A helical minibinder against bacterial single-stranded DNA-binding protein

The starting design was a 79-residue minibinder that laid two helices against the strands and neighbouring loops of a bacterial single-stranded DNA-binding protein. The structures and all effects on binding described here are a prediction model's estimates, plausible but never measured.

Target sequence: MDREMININANLVKEAEFSEFEKDGESVQVANFALVKNYGKGKEYTNCSVYGEKVEIVKEFEKGDLIHVFGYFKENKKGDKIYKNFIVKSLNKIEKRQENEEE

Starting binder sequence: NNMSPADKAEEAELLRAMAPLRRMKRRIQNTQADLQDQLNAAGDDGDDIVAMQEAVDKIGDKVFLPLFLLEERLAEVRQ

Co-folded model of the target and the binder:
Amino acid sequence: MDREMININANLVKEAEFSEFEKDGESVQVANFALVKNYGKGKEYTNCSVYGEKVEIVKEFEKGDLIHVFGYFKENKKGDKIYKNFIVKSLNKIEKRQENEEE
Amino acid sequence: NNMSPADKAEEAELLRAMAPLRRMKRRIQNTQADLQDQLNAAGDDGDDIVAMQEAVDKIGDKVFLPLFLLEERLAEVRQ
């Protein structure tokens, strides 16, 4: 199955919600947050989930930050309802200051 | 510190390959931030700016995917 990954750049709606669950005896960290993109008179919301080590990155985000996420949409079926969630594989806060990477 | 010489060499190669992609990512993200500011200022006439954001996103796909794959491999090497 081809899973097209896309990137989304949008503002953090509010601070993320953090939780965890156990899988096979191991704790898995989860961060859930929503992004909003304003385009003229319209708004588009994206619900995002981050799992594992990258949750640490989300802890640095504040409401209103411009966030880049790279990942894919996944539909989840819970009973009769279908929920679309963006599964984040890579993310960062976008700042106007340039950060230099060491070569 | 306890990585083998071969693992350290692979790490160095990965970091070297990632550097130009990381610079391109920053340039793309700075462009997206500028476009977002323009969109926020445009009021009703934002459609062209949204189209430009979408075009930059597609260019970003050529950077973000290979960078993500290199980051995944780097994590494996460091494990």

On the binder's first helix, Q29 hydrogen-bonded to target N92, Q32 rested against target N9, and D34 and D37 formed salt bridges with target K96. On the second helix, D57 and D61 hydrogen-bonded to target N7, while F64, L65 and F68 gathered around target F70. Each variant was made by editing the binder of the running best and was compared with that design.

The first variant carried R22W, at a first-helix position where the arginine had no lasting contact with the target. It came out about level in the prediction, and the starting design stayed. The tryptophan found no steady partner either, which probably explains why so large a change in chemistry mattered so little.

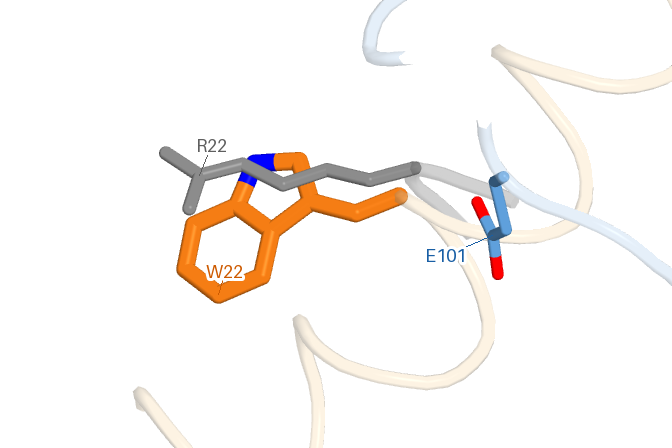
R22W is shown with target E101, with the old side chain in gray, the new one in orange and the target residue in blue. Only one of the repeated predictions is pictured each time, with dashes for its possible hydrogen bonds; the description keeps to bonds found in a majority of the models.

Q32R replaced the first-helix glutamine that rested against target N9. The variant came out ahead in the prediction and became the running best. The arginine kept that contact and added a hydrogen bond to the N9 backbone, although it brought a positive charge near target K37. Elsewhere, binder E54 gained a salt bridge with K37 and binder Q36 met target L66, while binder Q29 left target H68. Arginine's long reach and hydrogen-bond donors probably suited the strand backbone well enough to outweigh the repulsion.

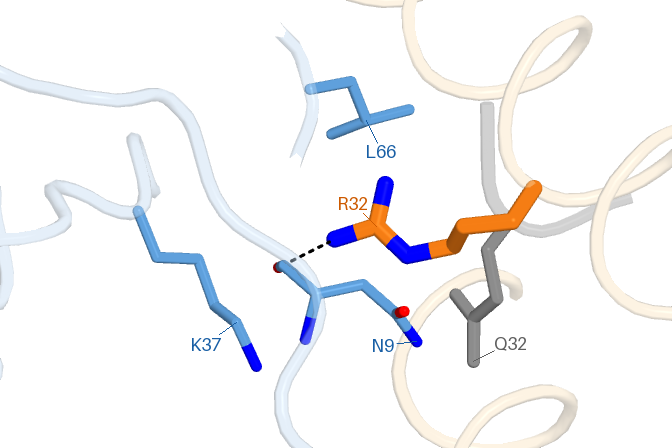
Q32R is shown with target N9, K37 and L66.

D57Y/F68E changed two second-helix residues. The aspartate had hydrogen-bonded to target N7 and N9 and paired with target K37, and the phenylalanine had lain against target F70 and K89. In the prediction this variant fell far behind, and it was dropped. It could not be placed reliably on the target, so its contacts were unknown. Losing a charge pair or putting a carboxylate against an aromatic ring could each have done harm, but the two effects could not be separated.

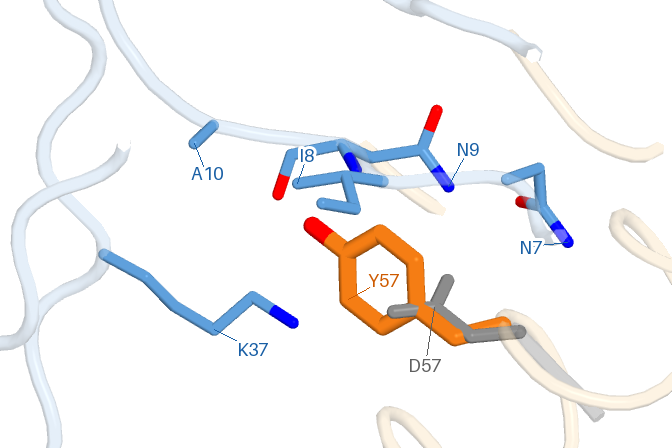
D57Y is shown with target N7, I8, N9, A10 and K37, with the variant laid onto the earlier design's pose.

R32H exchanged the arginine that reached the backbone of target N9 for histidine. The result came out far behind in the prediction, so arginine stayed. Histidine still touched N9 but made no backbone hydrogen bond, and the salt bridge from binder E54 to target K37 disappeared. The short, stiff ring probably could not deliver a donor to the strand. The original glutamine had also lacked that bond, so the ring's shape may have added to the cost.

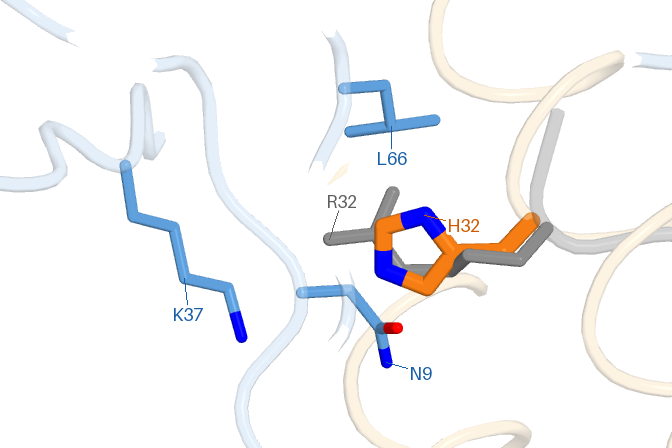
R32H is shown with target N9, K37 and L66.

E54D shortened a second-helix glutamate that formed a salt bridge with target K37 and a hydrogen bond with target Y39. The prediction put this variant ahead, and the edit was carried forward. Aspartate kept the salt bridge and gave up the hydrogen bond. A shorter side chain may have held the charge in place with less loss of freedom, but the contacts alone did not explain the gain.

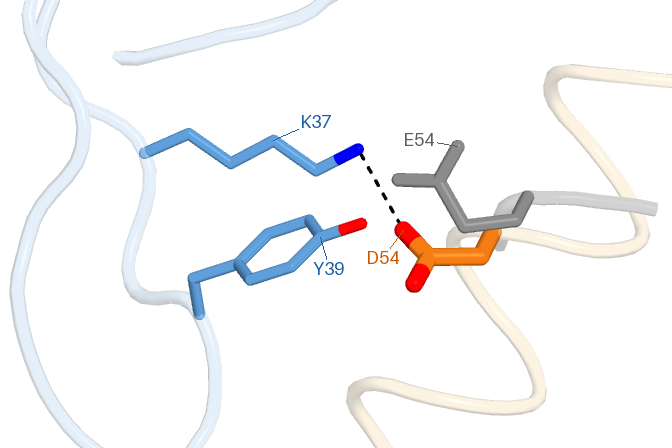
E54D is shown with target K37 and Y39.

D54S then replaced that aspartate, the partner of target K37, with a small neutral residue. This variant came out behind in the prediction and was set aside. Serine made no persistent contact with the target. Since both acids had paired with the lysine, negative charge seemed to be the useful property here.

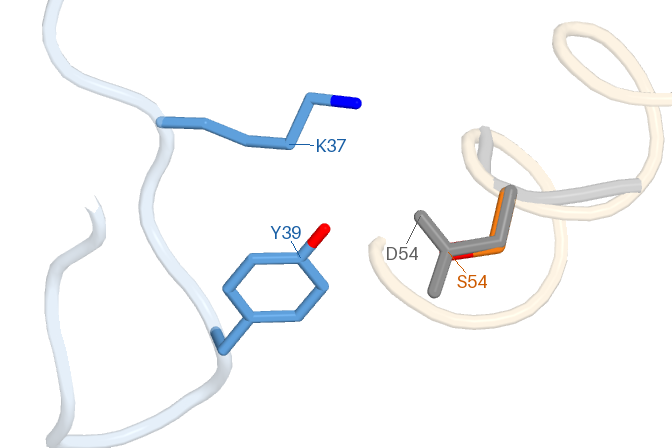
D54S is shown with target K37 and Y39.

V50I/L65T altered two well-separated sites on the second helix, where valine had touched target Y39 and leucine had touched target F70. The pair came out ahead in the prediction, and both edits entered the running best. Isoleucine lay against target N38. Threonine stayed in contact with F70 and added a hydrogen bond to target N7, as might suit a residue with both a methyl and a hydroxyl group. Binder R32 also shifted its packing from target N9 to L66, and binder R26 bonded to the backbone of target E95. Neither edit was tried alone, so the credit belonged to the pair.

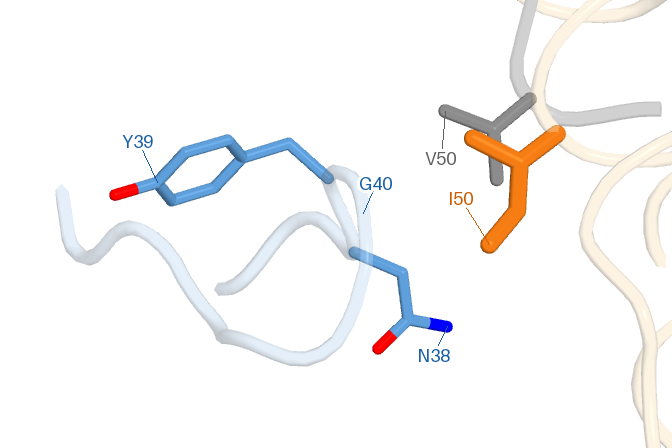
V50I is shown with target N38, Y39 and G40.

F64E put an acid in place of the second-helix ring that covered target N7 and H68. It finished far behind in the prediction, and phenylalanine was retained. Glutamate only grazed those two residues, and the first helix lost its hydrogen bonds from Q29 to target N92 and from R32 to the target N9 backbone. The broad ring had probably helped to seat both helices.

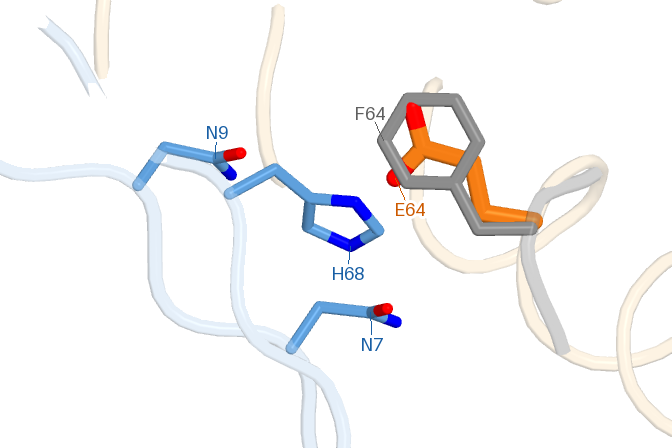
F64E is shown with target N7, N9 and H68.

In R32P/D34N, the arginine being replaced had bonded to the backbone of target N9 and leaned on target L66, and the aspartate had paired with target K96. The variant came out far behind in the prediction and was discarded. No dependable arrangement of the complex emerged. Proline tends to disrupt a helix and could not supply arginine's hydrogen bond, while asparagine lacked the charge for a salt bridge, so either edit or both may have been responsible.

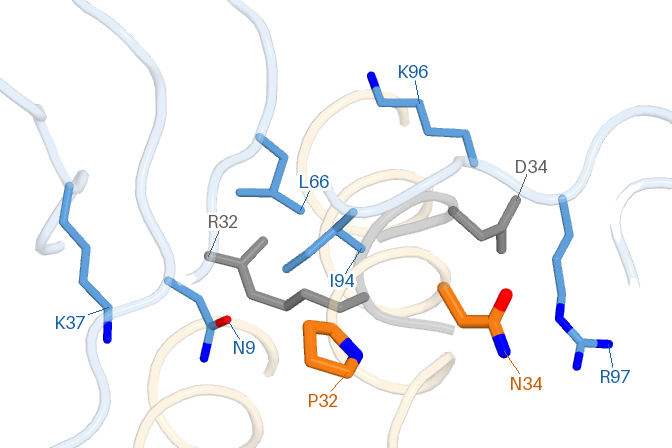
R32P/D34N is shown with target N9, K37, L66, I94, K96 and R97.

D45G removed a side chain in the loop between the binder's helices that had no regular target partner. The prediction was essentially unchanged, and the edit was not kept. Glycine likewise made no steady contact. Some contacts shifted elsewhere, including the loss of a salt bridge from binder D47 to target K41, but the loop side chain itself appeared to contribute little.

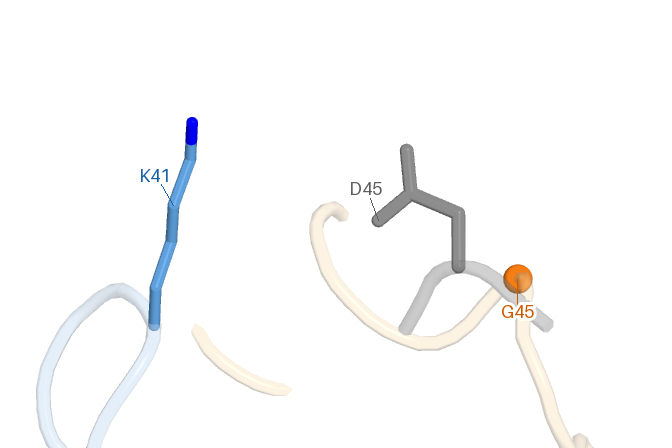
D45G is shown with target K41.

N30G took away a first-helix asparagine that hydrogen-bonded to the backbone of target R97. This variant drew roughly even in the prediction, leaving the running best in place. Glycine only brushed target E95, binder R26 lost its contacts with target E95 and R97, and binder A33 settled against target K96. The bonds to this loop near the target's end were apparently dispensable.

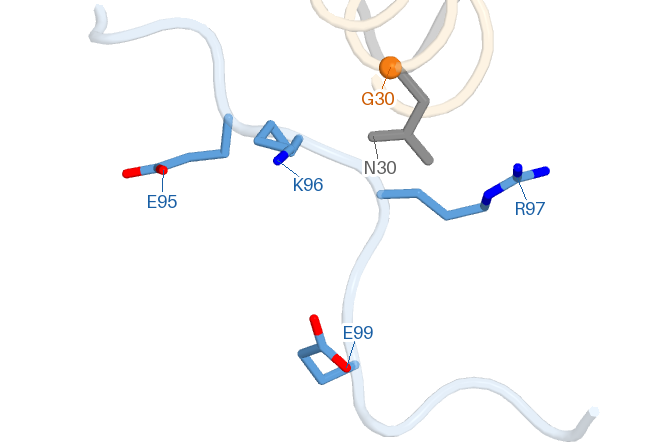
N30G is shown with target E95, K96, R97 and E99.

D61S changed a second-helix aspartate that hydrogen-bonded to target N7. It came out neither clearly ahead nor behind in the prediction, so aspartate remained. Serine preserved a hydrogen bond to N7 and sat closely against it. This suggested that a small polar group was enough here, with or without a charge.

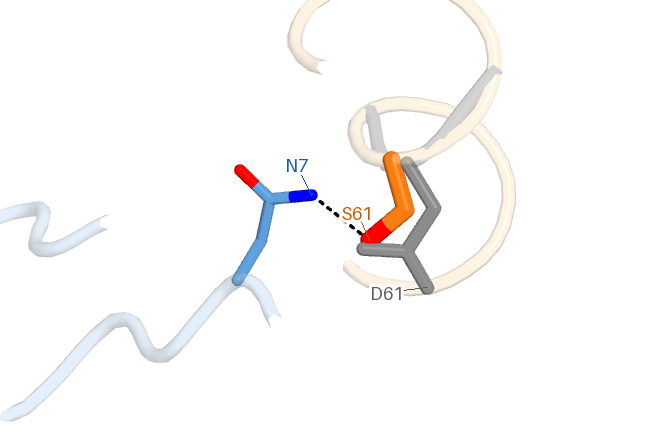
D61S is shown with target N7.

N30F put a large aromatic residue in place of the asparagine bonded to the backbone of target R97. The variant was about level with the running best in the prediction and was not adopted. The ring spread over target E95, K96 and R97, while binder R26 traded its contacts with E95 and R97 for a salt bridge to target E101. With glycine, asparagine and phenylalanine all faring alike, this part of the target seemed to adapt to whatever was offered.

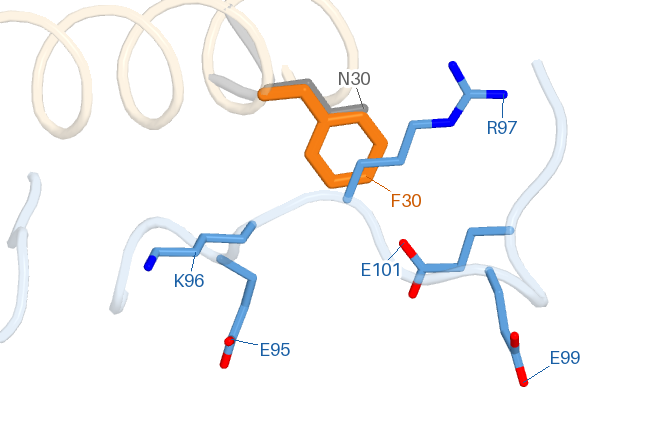
N30F is shown with target E95, K96, R97, E99 and E101.

Q29N/N30Q swapped two adjacent amides on the first helix. The glutamine had hydrogen-bonded to target N92 and touched target I94, and the asparagine had bonded to the backbone of target R97. The swap came out far behind in the prediction and was dropped. Binder N29 still touched I94 but no longer bonded to N92, and binder Q30 made only a glancing contact with target Q98. Given the tolerance seen at position 30, the shortening at 29 was the likelier cause, though it was not isolated.

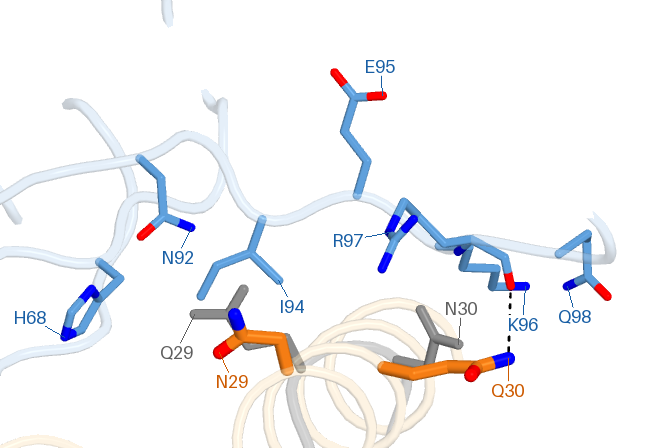
Q29N/N30Q is shown with target H68, N92 and I94 through Q98.

D61I introduced a branched hydrocarbon where aspartate hydrogen-bonded to target N7. The prediction placed it far behind, and the running best stood. Isoleucine touched target I6, N7 and F70, and its backbone bonded to N7, but its side chain could form no hydrogen bond. Binder T65 also lost its bond to N7. The added packing probably could not repay covering the target's amide without the polar partner that aspartate or serine had offered.

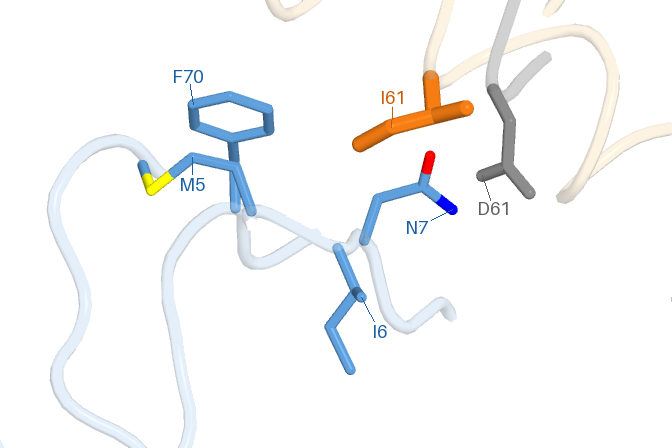
D61I is shown with target M5, I6, N7 and F70.

Q29N/R32A shortened both the glutamine that met target N92 and I94 and the arginine that met the target N9 backbone and L66. This variant came out far behind in the prediction and was not retained. Its position on the target was too uncertain for contacts to be read. The result was consistent with a need for reach at both sites, without showing how much each contributed.

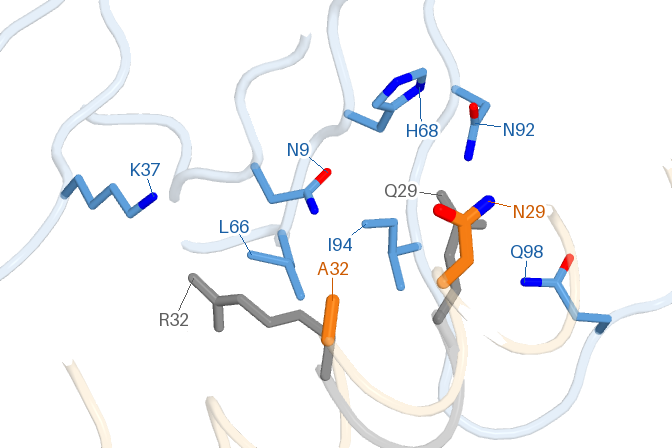
Q29N/R32A is shown with target N9, K37, L66, H68, N92, I94 and Q98.

The best design overall carried Q32R/V50I/E54D/L65T. It came out far ahead of the starting design in the prediction, and its interface was modelled with confidence.

Final binder sequence: NNMSPADKAEEAELLRAMAPLRRMKRRIQNTRADLQDQLNAAGDDGDDIIAMQDAVDKIGDKVFTPLFLLEERLAEVRQ

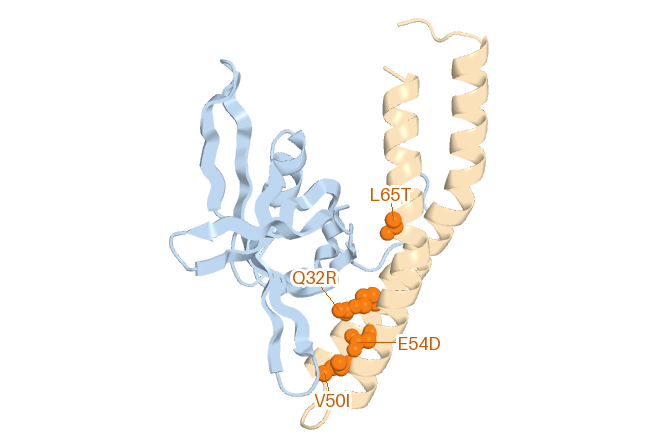
The whole final complex is shown with the target in pale blue, the binder in pale orange and the side chains that differ from the start as orange spheres.

On this target, the predictions favored polar side chains of suitable length facing the strands. On the binder's first helix, that meant arginine at 32 to reach the backbone of target N9, and probably glutamine at 29 to reach target N92. On the second, it meant a small hydrogen-bonding residue at 61, either aspartate or serine, facing target N7. Acids suited the neighbourhood of target K37. Binder D57 paired with it in the final model, and aspartate was the preferred residue at 54, although its own salt bridge was not among the final contacts.

The predictions also favored aromatic cover beside these bonds, from binder F64 over target N7 and H68 and, less certainly, from binder F68 over target F70 and K89. Binder I50 and T65 were favored as a pair, while positions 22, 30 and 45 were indifferent to the edits tried there alone. The changes to avoid were histidine at 32, serine at 54, a bulky nonpolar residue at 61 and an acid at 64. On the weaker evidence of paired edits, the predictions also argued against shortening 29, putting proline or alanine at 32, and giving up the acids at 34 and 57 or the ring at 68.